# Side-chain substitutions at the interface of an antibody Fv and a PhoU domain-containing protein

The target is a PhoU domain-containing protein from Bacteroides.

Target sequence: MQSISNADILDMLLFVEERINTTIERCGSVISVNDFLASPDKMDIFDATCMRLQTIGETVKNIDNLTFIMQNGSL

Starting Fv, numbered sequentially along each chain: VH: QVQLVQSGAEVKKPGASVKVSCKASGYTFLYYYIHWVRQAPGQGLEWIGDISPNDGETYYNQKFKNRVTMTRDTSTSTAYMELSRLRSEDTAVYYCARMQLIRGLGRGGLNIWGQGTTLTVSS VL: DIQMTQSPSSLSASVGDRVTITCKASQSLLYNGNNYLNWYQQKPGKAPKLLIYAASNLESGVPSRFSGSGSGTDFTLTISPVQAEDFATYYCQQNKTESLTFGAGTKLELK

This is the structural model for those sequences.
């Protein structure tokens, strides 16, 4: 990792926004975990939702860490 | 500069497999979907599928779901598409393309394209 | 899947003309206030080039003689005035769903 720019952080934020939007869209009107567990097809949706949420969380954590480095490094 | 550079032309026999590469440069590979689109001679554009380089999540056109595998290597910023059990109707130019991410919209269009990889399937 | 019906399949025009190309989706492409419809130009032997995203947004570097309009299921690409370099094939494409679909294309030819 050479140096981190605002453009790099923007890309990560845009990615997070898209991932959140997709997660909401793909969950539809689900109101409980039991809705996901009702069938093999619903379990696949559940697994994909969990993966998307994990990706969102990891990216947000990376943004937070990179922002900290930028503030304490050379900015 | 943002670019996608694909592997060279391929000639295959029916029943074989092909693996096309798409090397990205000039941007952060992890955060942009790579789509694969093909075009048979004289025909329109046909979407094959996509991959998120971040976690490797894929979505395939049902037409290809049993014959296509999309992968990536984050260390080389390279996406791959493998098509198996080739038929003569798989003869086409295969493109990789990057999808825009737009504030407030999410998914944009396919604004960066590779140069295309010509696949010829003949006996 | 969302089917995209593009018309006409081909048309002839002279430099200076106003040309319109239509695209109709089998389902609404409107989601959360945005229309997920893109337009591409393709010249022989070249990769497609994005012209318009989200129905009406001009991609960077695309001349202002290209414009997009429409909402829901009915969309239009307008080229006015047509220039010599605009003779090409044009595709609409939806990305409201994960399974992207393209229109069959419209070939714009010199009259």

All structures and binding effects described here are computed rather than measured.

## CDR-L3 and the hydrophobic residues of VH

Carrying VL Glu98Leu, the binder of the first round forms a predicted interaction weaker than that of the starting design, which remains the parent sequence. VL Glu98 lies against target Arg26 and forms a salt bridge with it. The variant cannot be placed reliably, but the loss of that charge pair is a plausible cause.

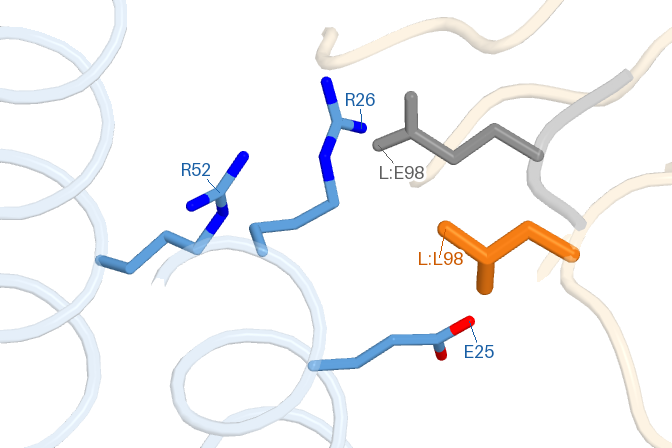
VL Glu98Leu near target Glu25, Arg26 and Arg52, with the old side chain gray, the new one orange and target residues blue. Dashes in these pictures mark polar contacts in a single prediction; the text follows the consensus of the predictions, so the two can differ.

In round 2, the variant with VH Leu101Phe and VL Glu98Asp is predicted to bind more weakly than the parent sequence. VH Leu101 nestles against target Leu14, Phe15 and Glu18. A ring may be too bulky there, or aspartate too short to reach target Arg26; with no dependable model, the cause stays open.

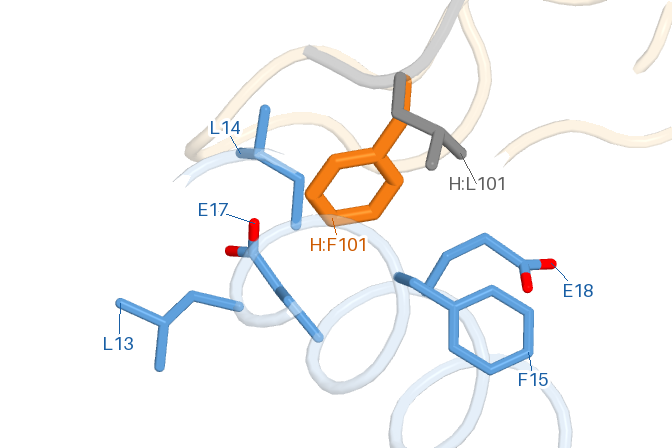
VH Leu101Phe, overlaid on the earlier design's pose, with target Leu13, Leu14, Phe15, Glu17 and Glu18.

There is reason to expect that VH Tyr32Phe, in round 3, makes binding neither stronger nor weaker. The ring still rests on target Asp11 but loses its hydrogen bond to it, suggesting that this bond adds little. Tyrosine is retained.

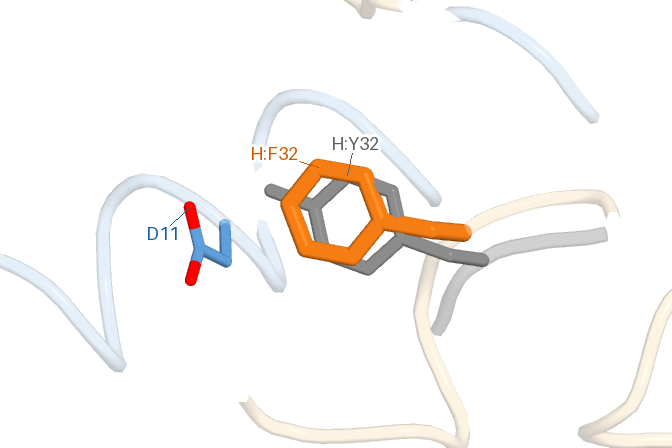
VH Tyr32Phe beside target Asp11.

According to the prediction for round 4, VL Lys96Arg makes the binder better at holding the target. Lysine only grazes target Glu25, whereas arginine forms a salt bridge with it, probably because its guanidinium group reaches farther and pairs well with a carboxylate. The substitution enters the parent sequence.

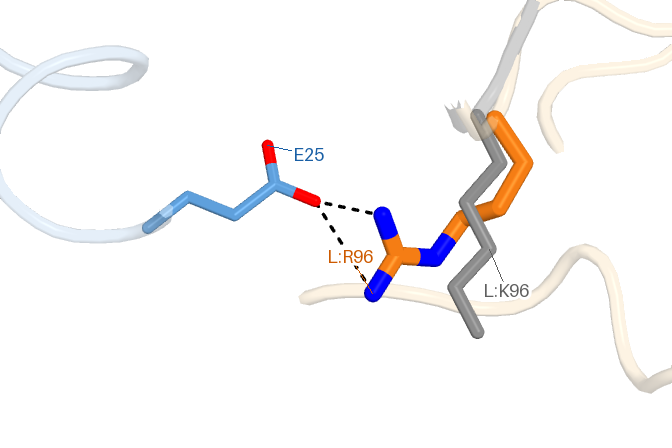
VL Lys96Arg beside target Glu25.

With VH Tyr31Leu and VH Ile102Lys, the binder of round 5 forms a weaker modelled interaction than the parent sequence. VH Tyr31 covers target Met12 and Phe15, while VH Ile102 just brushes target Leu14 and Glu17. Losing the aromatic surface could explain the result, but the variant's placement is uncertain and the lysine may share the blame. Neither is kept.

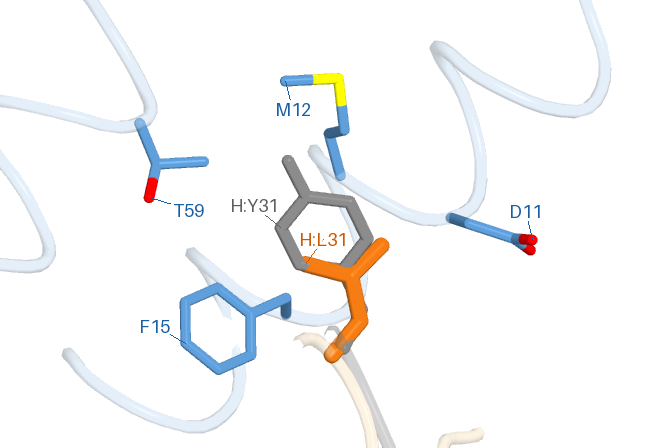
VH Tyr31Leu with target Asp11, Met12, Phe15 and Thr59.

## CDR-H2 and the neighbouring CDR-H1

The VH Asn54Gln variant of round 6 is expected to bind more strongly than the parent sequence, and replaces it. Longer by one methylene, glutamine stays on target Phe15 while also meeting target Thr55 and hydrogen bonding to target Thr59.

The benefit may partly lie in accompanying shifts. VH Asp55 trades a hydrogen bond to target Thr55 for a salt bridge with target Arg19, and VH Glu57 gains a bridge to target Arg26. Against this, the hydrogen bonds from VH Tyr33 to target Glu18 and from the VH Gly104 backbone to target Glu17 disappear, and VL Glu98 approaches the like charge of target Glu25.

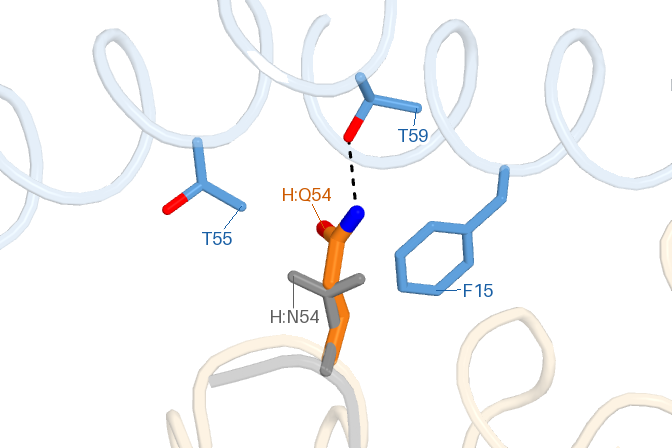
VH Asn54Gln with target Phe15, Thr55 and Thr59.

Round 7 gives reason to expect that VH Gln54Asp makes binding far weaker. Aspartate still touches target Phe15, but hydrogen bonds to target Thr55 instead of Thr59, and VH Asp55 and Glu57 both lose their salt bridges with target Arg19. Shorter reach and another negative charge in an already acidic loop may together unsettle this network. Glutamine stays.

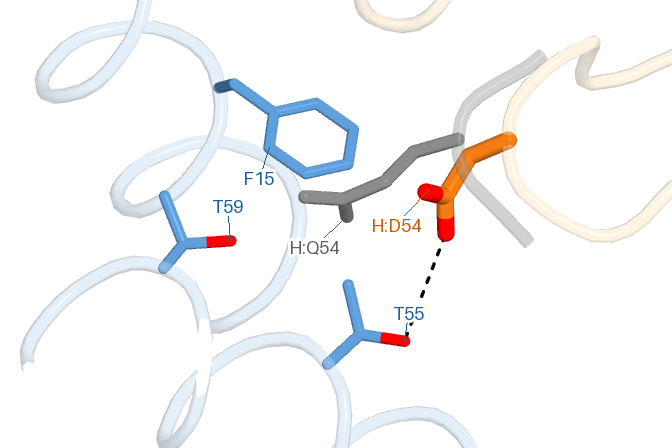
VH Gln54Asp with target Phe15, Thr55 and Thr59.

In round 8, VH Tyr32His and VH Ser52Ile are predicted to leave the binder worse at holding the target. Histidine keeps the hydrogen bond to target Asp11 but not the packing. Isoleucine presses against target Phe15 and Arg19, which serine scarcely reaches, yet VH Tyr33 leaves target Phe15 and VH Gln54 loses target Thr55 and Thr59. The added bulk may displace these neighbours, and the pair is dropped.

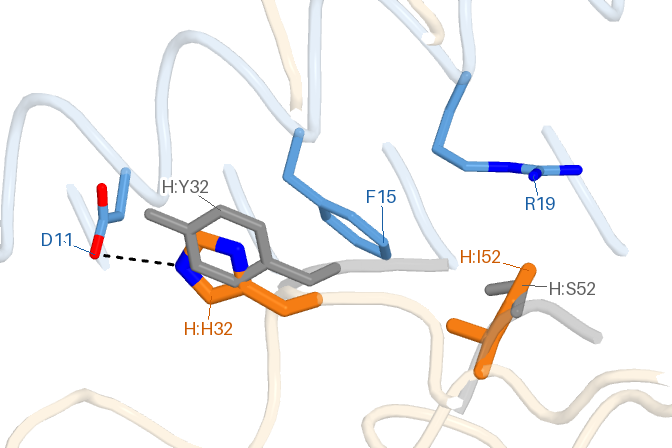
VH Tyr32His and VH Ser52Ile with target Asp11, Phe15 and Arg19.

## Around target Glu25, Phe15 and Arg19

Carrying VL Thr97Ser in round 9, the binder forms a computed interaction that roughly matches that of the parent sequence. Neither residue makes a lasting contact with the target, so the methyl group appears dispensable. Threonine remains.

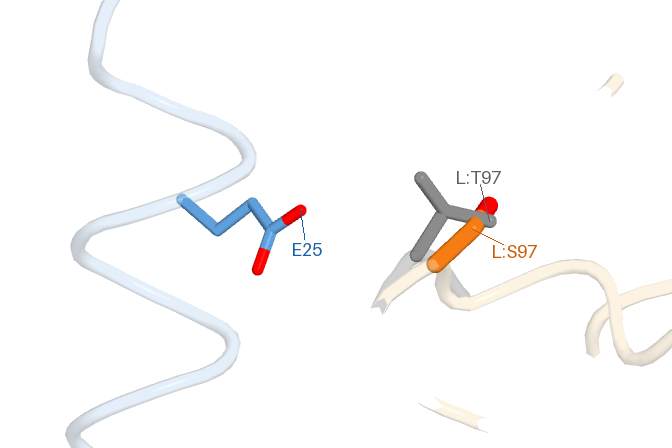
VL Thr97Ser with target Glu25.

The VL Arg96Phe variant of round 10 is predicted to show weaker binding than the parent sequence. The uncharged ring only skims target Glu25, giving up the salt bridge, and VL Glu98 no longer lies against target Arg26. This acidic spot seems better served by arginine, which is kept.

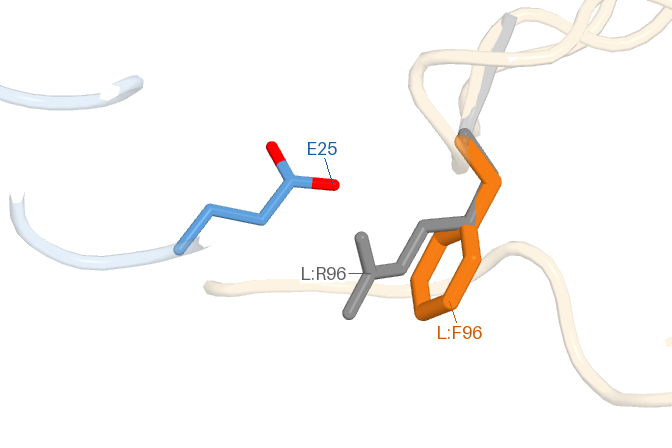
VL Arg96Phe beside target Glu25.

One can expect VH Leu30Ile, in round 11, to leave binding about where it is. Both isomers make only glancing contact with target Phe15, so moving the branch point probably matters little. The parent sequence is unchanged.

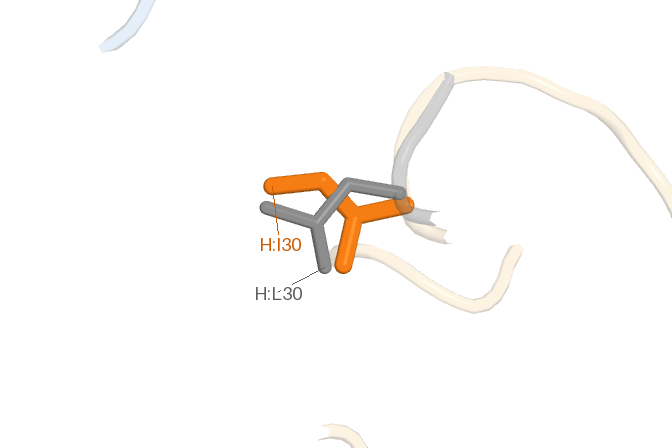
VH Leu30Ile, with no target residue close enough to be drawn.

According to the prediction for round 12, VH Tyr32His with VH Ser52Val improves the binder's hold on the target. Histidine again keeps only the hydrogen bond to target Asp11, and valine settles against target Phe15 and Arg19. VH Gln54 slips off target Thr55 but retains its bond to target Thr59, while VH Tyr33 stays on target Phe15 and gains packing against target Arg19. Both substitutions join the parent sequence.

This variant differs from that of round 8 only in having valine for isoleucine, so the space at VH position 52 apparently suits the smaller branched side chain. The contribution of histidine is not isolated.

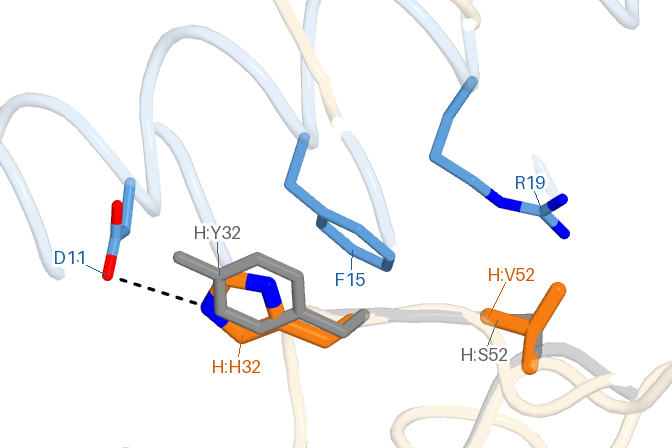
VH Tyr32His and VH Ser52Val with target Asp11, Phe15 and Arg19.

## CDR-H1 and CDR-H3 along the target helix

Bearing VH Tyr31Glu and VL Glu98Tyr in round 13, the binder forms a weaker predicted interaction than the parent sequence. The new glutamate still meets target Met12 and Phe15, but brings a charge to a nonpolar patch. The new tyrosine hardly reaches target Glu25 and Arg26, removing the salt bridge along with the like-charge contact. Either change could outweigh the backbone hydrogen bonds that CDR-H3 gains to target Glu17 and Glu18, and neither is kept.

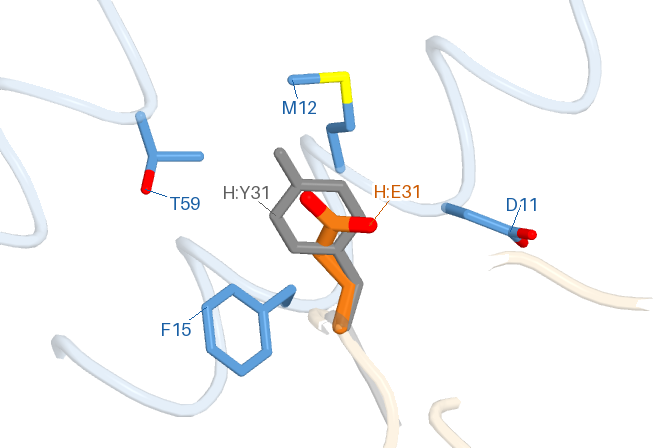
VH Tyr31Glu with target Asp11, Met12, Phe15 and Thr59.

The round 14 variant, VH Val52Ile with VH Leu101Trp, is expected to bind far more weakly than the parent sequence. Isoleucine touches the same residues as valine, and tryptophan adds target Asp11 to leucine's contacts, but VH Arg107 loses its salt bridge with target Glu25. Extra bulk at either site may disturb the fit despite the wider contact. Both are discarded.

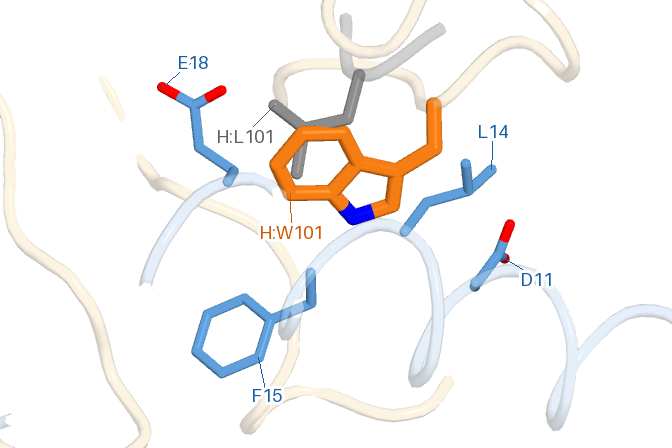
VH Leu101Trp with target Asp11, Leu14, Phe15 and Glu18.

There is reason to expect that VH Leu101Tyr with VL Arg96Lys, in round 15, makes binding far weaker. Tyrosine keeps target Leu14 and Glu18 but loses target Phe15. Lysine reverses round 4, although arginine in the current parent sequence, like lysine, only grazes target Glu25. The contacts thus point towards the tyrosine without isolating it, and the pair is set aside.

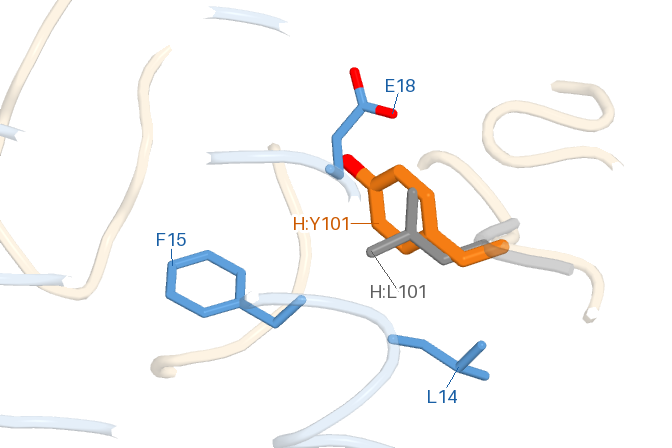
VH Leu101Tyr with target Leu14, Phe15 and Glu18.

As modelled in round 16, VH Arg103Gly makes the binder no better or worse at holding the target. Arginine merely brushes target Leu14, and glycine is similarly marginal near target Leu14 and Glu17. The side chain seems to contribute little, but is left in place.

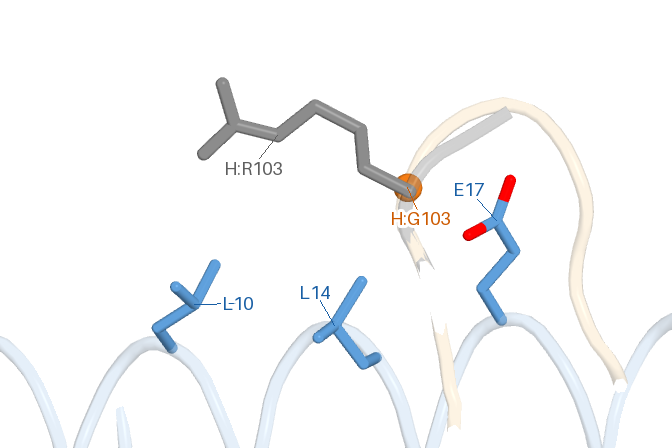
VH Arg103Gly with target Leu10, Leu14 and Glu17.

Carrying VH Tyr33Arg in round 17, the binder forms a predicted interaction far weaker than that of the parent sequence. Tyrosine lies across target Phe15, Glu18 and Arg19 and hydrogen bonds to the last. Arginine gains a salt bridge with target Glu18 and a hydrogen bond to target Thr22, but forfeits the packing and puts a positive charge beside target Arg19. The bonds from VH His32 to target Asp11 and from VH Gln54 to target Thr59 also vanish. The new polar contacts apparently cannot repay these losses, and tyrosine stays.

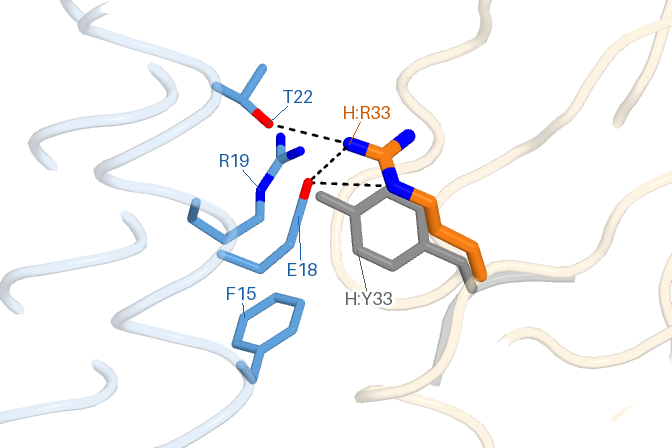
VH Tyr33Arg with target Phe15, Glu18, Arg19 and Thr22.

## The interface as a whole

The best design is that of round 12, combining VH Tyr32His, Ser52Val and Asn54Gln with VL Lys96Arg. It is predicted to bind far better than the starting design, and its interface is modelled with moderate confidence.

Its sequence is: VH: QVQLVQSGAEVKKPGASVKVSCKASGYTFLYHYIHWVRQAPGQGLEWIGDIVPQDGETYYNQKFKNRVTMTRDTSTSTAYMELSRLRSEDTAVYYCARMQLIRGLGRGGLNIWGQGTTLTVSS VL: DIQMTQSPSSLSASVGDRVTITCKASQSLLYNGNNYLNWYQQKPGKAPKLLIYAASNLESGVPSRFSGSGSGTDFTLTISPVQAEDFATYYCQQNRTESLTFGAGTKLELK

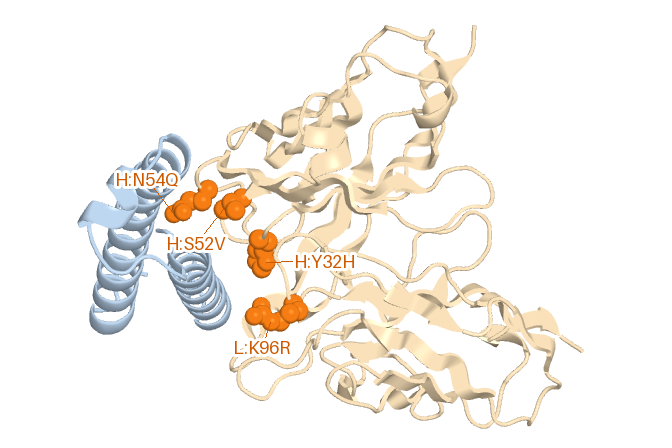
The whole final complex, with the target pale blue, the binder pale orange and the side chains that differ from the start as orange spheres.

The predictions favor a binder that surrounds target Phe15 with closely fitting side chains: tyrosines at VH 31 and 33, a compact valine at VH 52, leucine at VH 101, and at VH 54 a neutral glutamine long enough to reach target Thr59. Around this core they favor complementary charges. VH Asp55, VH Glu57 and VL Glu98 face the target's basic patch of Arg19, Arg26 and Arg52, while VH Arg107 pairs with target Glu18 and Glu25. Arginine is also preferred at VL 96, although its salt bridge does not persist in the final model. VH His32 supplies a hydrogen bond to target Asp11, and VH 30, VH 103 and VL 97 tolerate the substitutions tried.

The predictions disfavor arginine at VH 33, aspartate at VH 54, phenylalanine at VL 96 and loss of the acid at VL 98. On the less direct evidence of paired substitutions, they also argue against aromatic rings at VH 101, replacing the tyrosine at VH 31, and enlarging the valine at VH 52 to isoleucine.